# Reading a minibinder's interface with ribosomal protein bL17

The target is large ribosomal subunit protein bL17 from the Cyanobacteriota/Melainabacteria group, possibly just one domain of it: MRHRKGNAKLSKPTDQRLAMLRSIVRSLFIYGHVNVTVTRAKEARRMAEKLITCAKTNDLFSRRKVESVLHDQAVVTNIFKSFPERFEGRAGGYTRIIKIGRRRGDAALLARLELV

The starting design is a 71-residue minibinder: HIMNRDEVRAEIARLLREILRDMGEPPPSEEFVDEVLAFAIVFAPPGGSEEGTRAAVREFMDFVAEVLRDQ

Predicted complex (target, then binder):
């Protein structure tokens, strides 16, 4: 029996999908922007804005919560130093999503997620 | 009654098992449950009434389901 060839795309293992979201958020905080699909940008924005609110609180308890999510003390140190001042006087809307077109081949909607 | 960390973790494990079952995936590892709990503490900090905490946990787990299904 002839095997039918398909364009099966292997999904990321389910237990690694939150790790991928964490990596996207770390990249956003390190570089100030990241290019991902629109869907992933919306997911990462929800996480990033909660983490920025924690950084603005700027106390030890908030720092420990953020460390437990990001798993990167250097990134956490940098955002706790810079984000309280950067986002001072702003009550949300710390990021923006800019649609940048479709990925070649599979037509996925791409976006730039960036810090404001 | 105010839910403690172990009670929140148990609720997360229960909901996560349901989500993965509905997706046709194996049940979550203990490590995966603990990772989801770390996220939950940021999104839905414990405290207040049991009813309020359960509602916040469910709202967060709806977000988790969205994330897990979008891959």
């Amino acid at each position: 029996m002839r095997h039918r060839k398909g364009n099966a795309k292997l999904s990321k293992p389910t237990d690694q999908r939150l790790a991928m979201l964490r990596s996207i958020v770390r990249s956003l905080f390190i570089y100030g922007h990241v290019n991902v699909t629109v869907t992933r940008a919306k997911e990462a924005r929800r996480m990033a804005e909660k983490l920025i609110t924690c950084a603005k609180t700027n106390d030890l308890f908030s720092r420990r919560k953020v460390e437990s999510v990001l798993h990167d003390q250097a990134v956490v140190t940098n955002i706790f130093k810079s984000f309280p001042e950067r986002f001072e006087g702003r009550a949300g809307g710390y990021t923006r999503i800019i649609k940048i077109g479709r990925r070649r081949g599979d037509a996925a909607l791409l976006a730039r997620l960036e810090l404001v | 009654h105010i839910m403690n960390r172990d009670e929140v973790r148990a609720e997360i494990a229960r909901l996560l098992r349901e989500i993965l079952r509905d997706m046709g995936e194996p049940p979550p590892s203990e490590e995966f449950v603990d990772e989801v709990l770390a996220f939950a503490i940021v999104f839905a900090p414990p405290g207040g009434s049991e009813e309020g905490t359960r509602a916040a946990v469910r709202e967060f787990m709806d977000f988790v389901a969205e994330v897990l299904r979008d891959q």

The site is mostly helical. Target residues L18, L21, M47, L51 and V69 offer a hydrophobic surface, bordered by the positive charges of R17, R22, R40, R46, K50 and K65 and the negative charges of D15 and E43. The binder meets it mainly with its second and third helices.

All structures and binding outcomes here are computer predictions, not measurements. In each round, a script makes one or more replacements in the best design so far.

## Positions 43 and 70 and the loop after helix 2

Round 1 pairs F43L in helix 2 with D70E in the binder's tail. The thing to know about this pair is that it is predicted to weaken the interaction with the target. Binder F43 lies against the target's R46, M47 and K50, and the smaller leucine no longer reaches R46. Binder E70 adds contacts with target R17 and R40 but, like the aspartate, sits near the negative charge of target E43. The starting design stays.

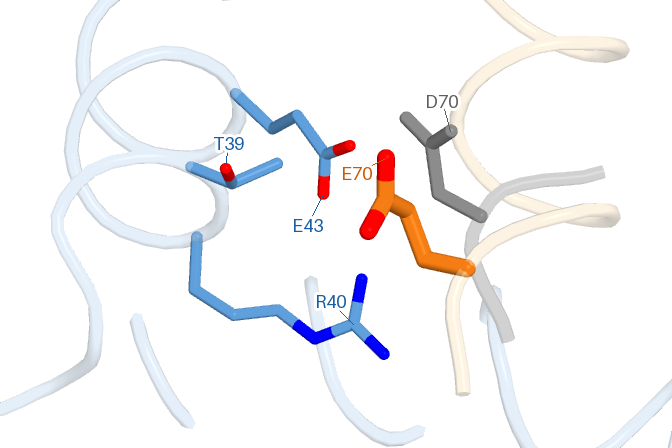
D70E beside target T39, R40 and E43, with the old side chain in gray, the new one in orange and target residues in blue. Here and below, any dashes link polar atoms that lie close in one sampled model; the text follows the consensus of the predictions, so the two can differ.

Round 2 combines S49P and D70H, yielding a binder expected to grip the target less firmly than the best design so far. Loop position 49 has no lasting target contact with either residue. Histidine at 70 gives up the packing against target T39 and E43 and only grazes R17. Lost packing or a stiffer loop could be responsible, and neither replacement is kept.

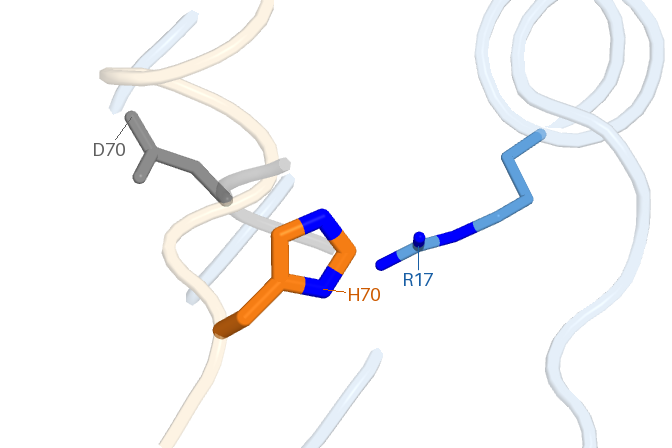
D70H near target R17, with the old binder laid onto the new pose.

Round 3 makes D70E alone, and predicted affinity is roughly preserved. The longer side chain forms a salt bridge with target R40, and a backbone hydrogen bond to R17 appears. However, the repulsion from target E43 remains, and binder E25 loses its hydrogen bond to target T14. D70E is not adopted, but its neutral result points to F43L as the likely cost in round 1.

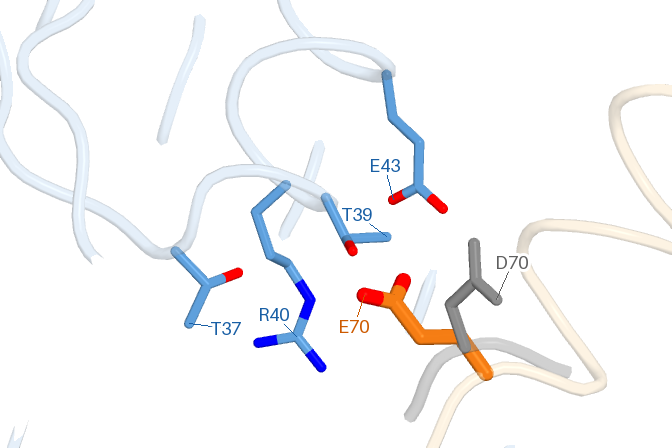
D70E with target T37, T39, R40 and E43.

Round 4 brings F43W and P45N, which together strengthen the modelled interaction. Tryptophan meets the same target residues as phenylalanine, R46, M47 and K50, and its broader ring may cover their long side chains better. In the loop, N45 brushes target K65, where proline made no steady contact. Their separate contributions are unknown, and both carry forward.

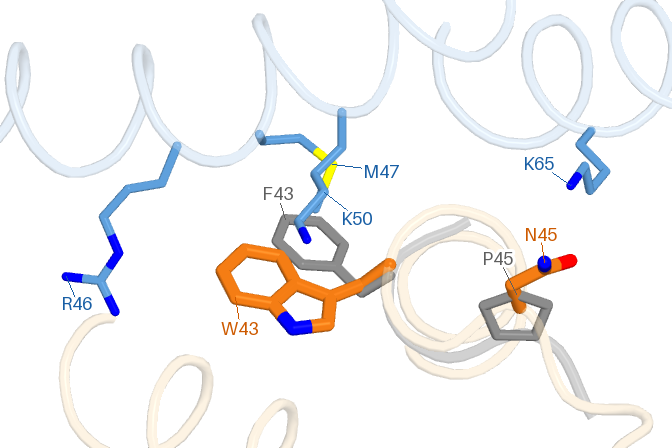
F43W and P45N with target R46, M47, K50 and K65.

## Helix 2 and neighboring helix 1

Round 5's A40F, in helix 2, gives a binder predicted to hold the target more firmly. Neither residue at this position has a steady target contact, but others shift: binder E35 and N45 gain hydrogen bonds to target H71 and K65, and binder V42 takes over from W43 against target M47. The ring may act indirectly, by adjusting how the helix sits. A40F is kept.

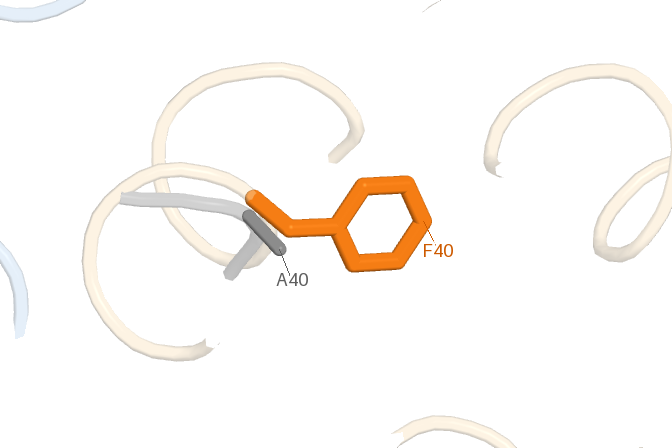
A40F, with no target residue close enough to draw.

In round 6, where F32H is made in helix 2, computed affinity slips. Binder F32 rests on target T14, D15 and L18. Histidine hydrogen-bonds to D15 but lets go of L18, while binder V42 and V67 lose target M47 and L21. The new polar bond apparently does not make up for these changes, so F32 stays.

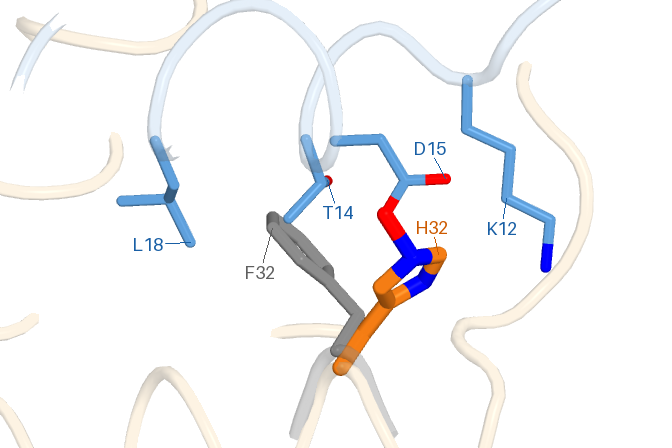
F32H with target K12, T14, D15 and L18.

Round 7 tries L15E in helix 1, which leaves the predicted interaction essentially alone. Neither leucine nor glutamate engages the target from here, and the loss of binder N45's hydrogen bond to target K65 has little apparent effect. The replacement is not taken up in this round.

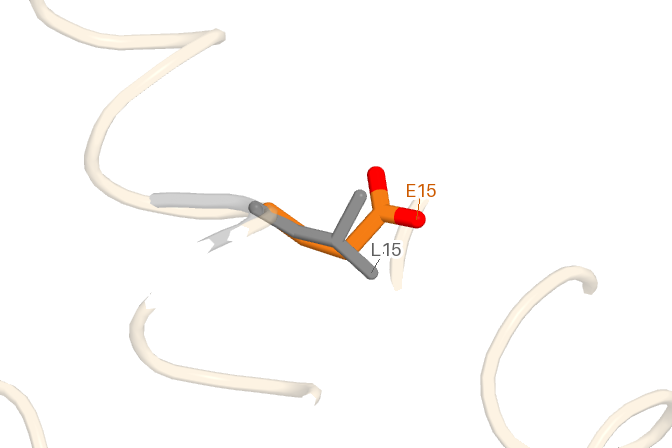
L15E, with no target residue near enough to show.

Round 8 makes F32E, and the binder is expected to grip about as firmly as the best design so far. Glutamate also loses target L18, and it sits near the like-charged D15, but it reaches K12 and hydrogen-bonds to the target backbone at T14 and D15. Those gains may offset the costs, which suggests that an aromatic ring is not essential here. With no net gain, F32 remains.

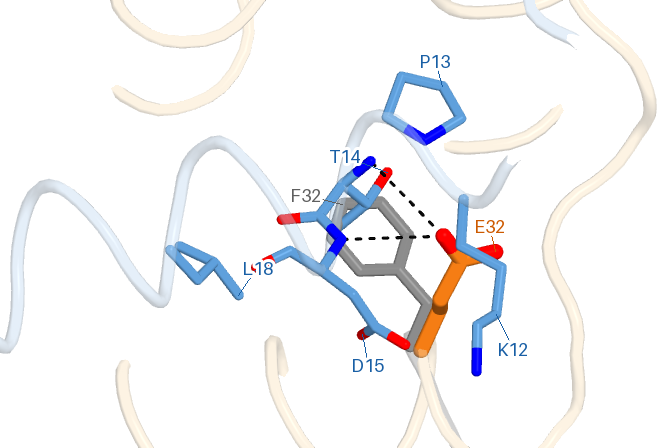
F32E with target K12, P13, T14, D15 and L18.

## The end of helix 3

Round 9 introduces L68E and R69V, and predicted affinity falls steeply. The whole pose shifts. Binder residue 68 leaves target T14 and R17 for T39, R40 and E43, while binder V69 settles against R17, which the arginine had only skimmed. Binder L20, F32 and W43 lose target T14, L18 and K50, respectively. Putting a charge in place of a hydrophobic anchor may drive the move, though R69V could contribute. Both are dropped.

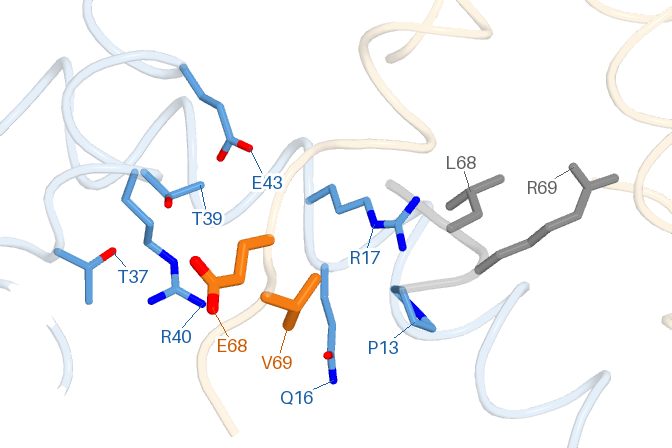
L68E and R69V near target R17, T39, R40 and E43, with the old binder laid onto the new pose.

Round 10 joins L15E with L68F, and the pair is predicted to strengthen the interaction. Binder E15 still makes no steady target contact. Phenylalanine at 68 keeps leucine's packing on target T14, though the backbone hydrogen bond to R17 is absent in this model. Meanwhile, binder E25 settles against target P13 and hydrogen-bonds to both the side chain and backbone of T14. Since L15E alone was neutral, L68F is the likelier source of the gain. Both carry forward.

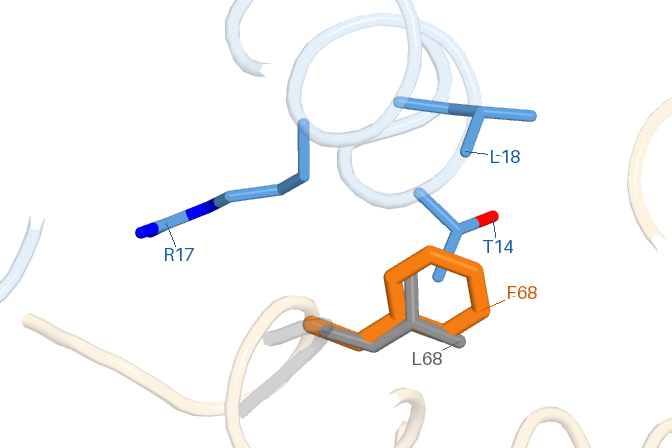
L68F with target T14, R17 and L18.

## The hydrophobic center and the helices around it

Round 11's E35R and V42E, both in helix 2, yield a binder with a far weaker predicted grip. No reliable pose emerges, so the explanation rests on the old contacts. Binder E35 forms a salt bridge with target R22, which an arginine would repel. Binder V42 nestles among target M47, K50, L51, C54, K65 and V69, where a glutamate would probably bury its charge against nonpolar atoms. Either could be damaging, and both are discarded.

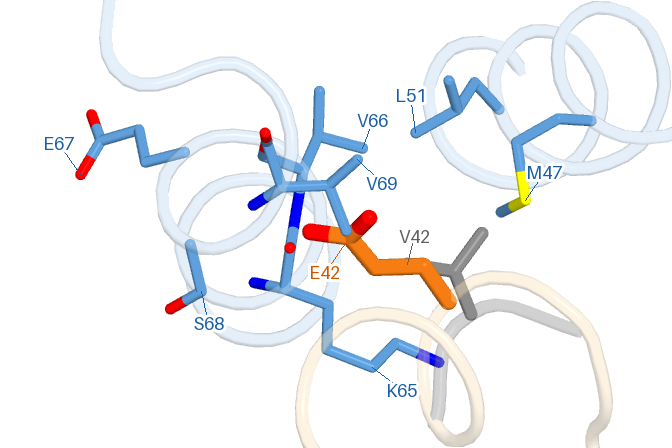
V42E near target M47, L51, K65 and V69, with the variant laid onto the earlier design's pose.

Round 12 makes V42A, and modelled affinity holds about steady. Alanine faces the same target residues as valine but touches them only lightly. The pocket seems to tolerate a smaller nonpolar side chain, so filling it snugly may not be critical. V42 stays.

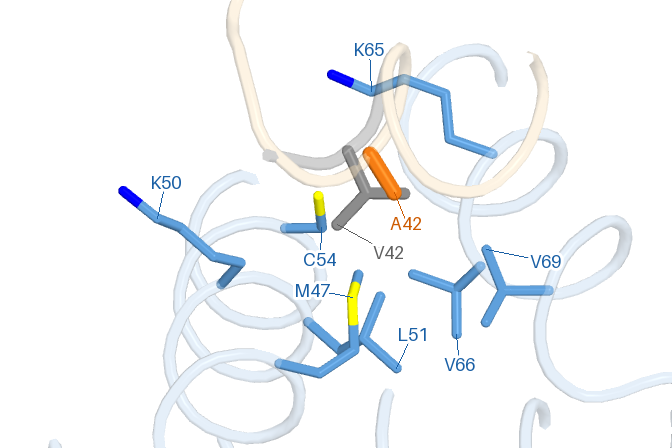
V42A with target M47, K50, L51, C54, K65 and V69.

Round 13 places A56E in helix 3, and it strengthens the computed interaction. Position 56 has no steady target contact before or after. The visible change is in the loop following helix 2, where binder N45 and P46 gain backbone hydrogen bonds with target K65, and P46 meets target T53. Extra negative charge may suit this basic target, but the contacts do not establish a cause. A56E is kept.

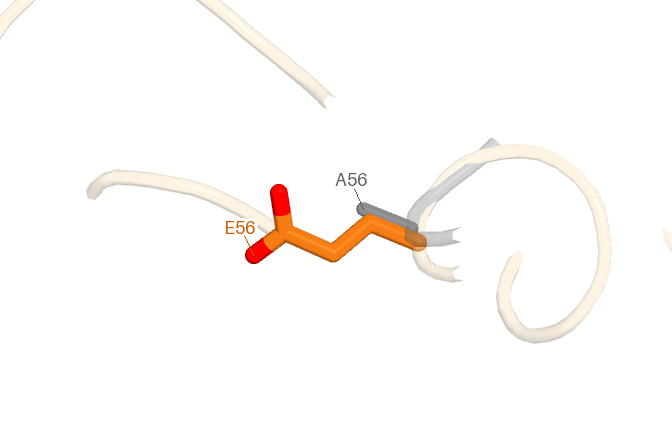
A56E, with no target residue within drawing range.

Round 14's I41Q, in helix 2, gives a binder expected to hold on less firmly. Binder I41 lies along target K65, and glutamine keeps that contact while adding a backbone hydrogen bond. Despite some gains elsewhere, binder N45 loses its own bond to K65, and binder V42 and P46 lose target C54 and T53. Isoleucine may better support this arrangement against the lysine's hydrocarbon stem, and it stays.

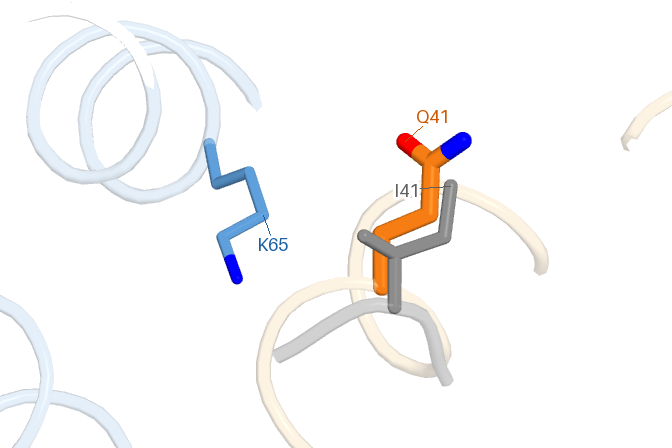
I41Q beside target K65.

## The binder's loops and the patch around target T14

In round 15, with loop replacements E25D and G48R, predicted affinity drops sharply. The variant has no dependable pose. Binder E25 had been hydrogen-bonding to target T14, and aspartate may be too short to do so. Binder G48 had a backbone hydrogen bond with target K65, and arginine would bring bulk and a like charge to that spot. The two effects cannot be separated, and neither replacement is retained.

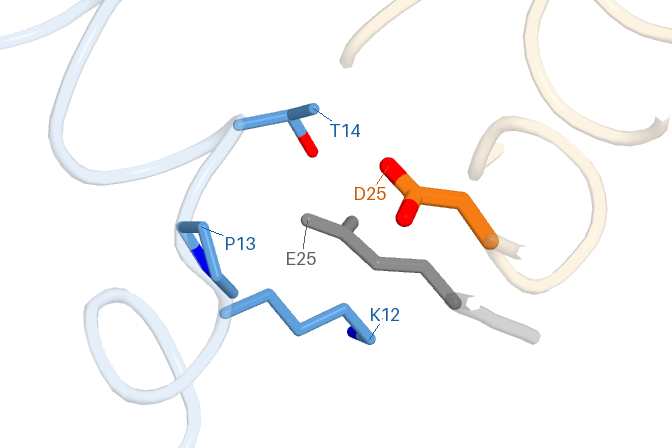
E25D near target K12, P13 and T14, with the variant laid onto the earlier design's pose.

Round 16 makes the reversal F68L, which weakens the predicted interaction. Leucine matches the phenylalanine's current contacts, packing on target T14 and making a backbone hydrogen bond with R17. Yet binder E25 loses its hold on T14. This mirrors round 10 and suggests that the ring helps organize the neighboring polar contacts. F68 is retained.

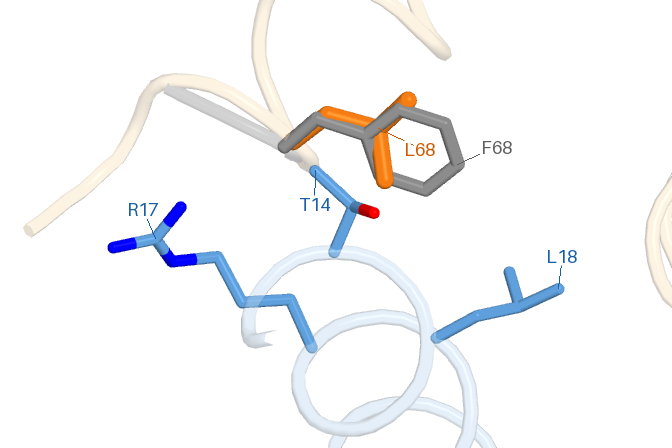
F68L with target T14, R17 and L18.

Round 17's F68Y produces a binder predicted to grip much less firmly than the best design so far. Tyrosine lies against target T14 and R17, but the backbone hydrogen bond with R17 disappears, as do binder E25's contact with target P13 and its hydrogen bonds to T14. The added hydroxyl may crowd this corner, so being aromatic is apparently not enough. F68 stays.

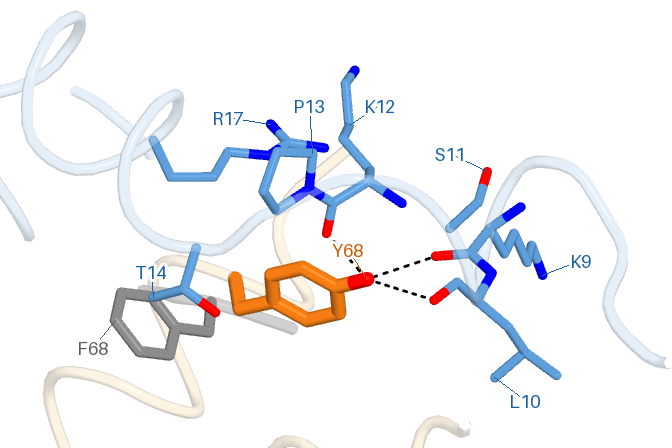
F68Y with target K12, P13, T14 and R17.

## What bL17 wants from a binder

The overall best design comes from round 13. It carries L15E, A40F, F43W, P45N, A56E and L68F, and is predicted to bind far better than the start, with a confidently modelled interface.

Its sequence is: HIMNRDEVRAEIARELREILRDMGEPPPSEEFVDEVLAFFIVWANPGGSEEGTRAEVREFMDFVAEVFRDQ

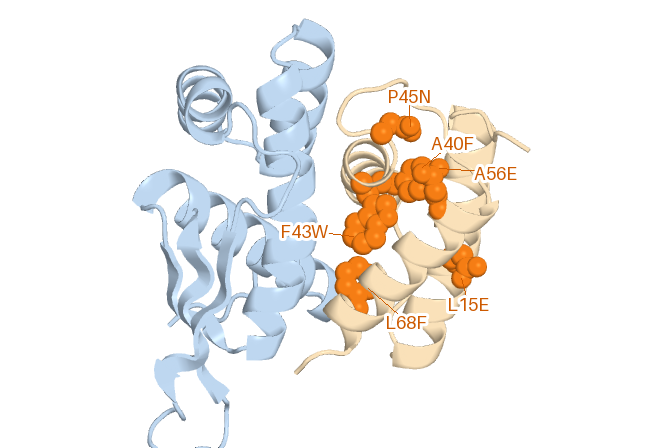
The final complex, with the target in pale blue, the binder in pale orange and side chains that differ from the start as orange spheres.

The predictions favor a nonpolar center. Binder F39 and F63 cover target L21 and its surroundings, though neither was varied. Binder position 42 accepts valine or alanine, 41 prefers isoleucine to glutamine, and 43 appears to want a large aromatic against target R46 and K50. At binder position 68, phenylalanine does better than leucine and far better than tyrosine.

Around that center, the favored design pairs binder E25 with target T14, binder E35 with target R22, and the backbone of the binder's 45–48 loop with target K65. Binder positions 32 and 70 tolerate glutamate, while F40 and E56 help without steady target contact.

The predictions argue against histidine at binder position 32 and, less certainly because these came in pairs, against glutamate at 42 or 68, arginine at 35 or 48, and a shorter side chain at 25. They favor replacements that preserve the contacts around target T14 and K65 over those that add a hydrogen bond at their neighbors' expense.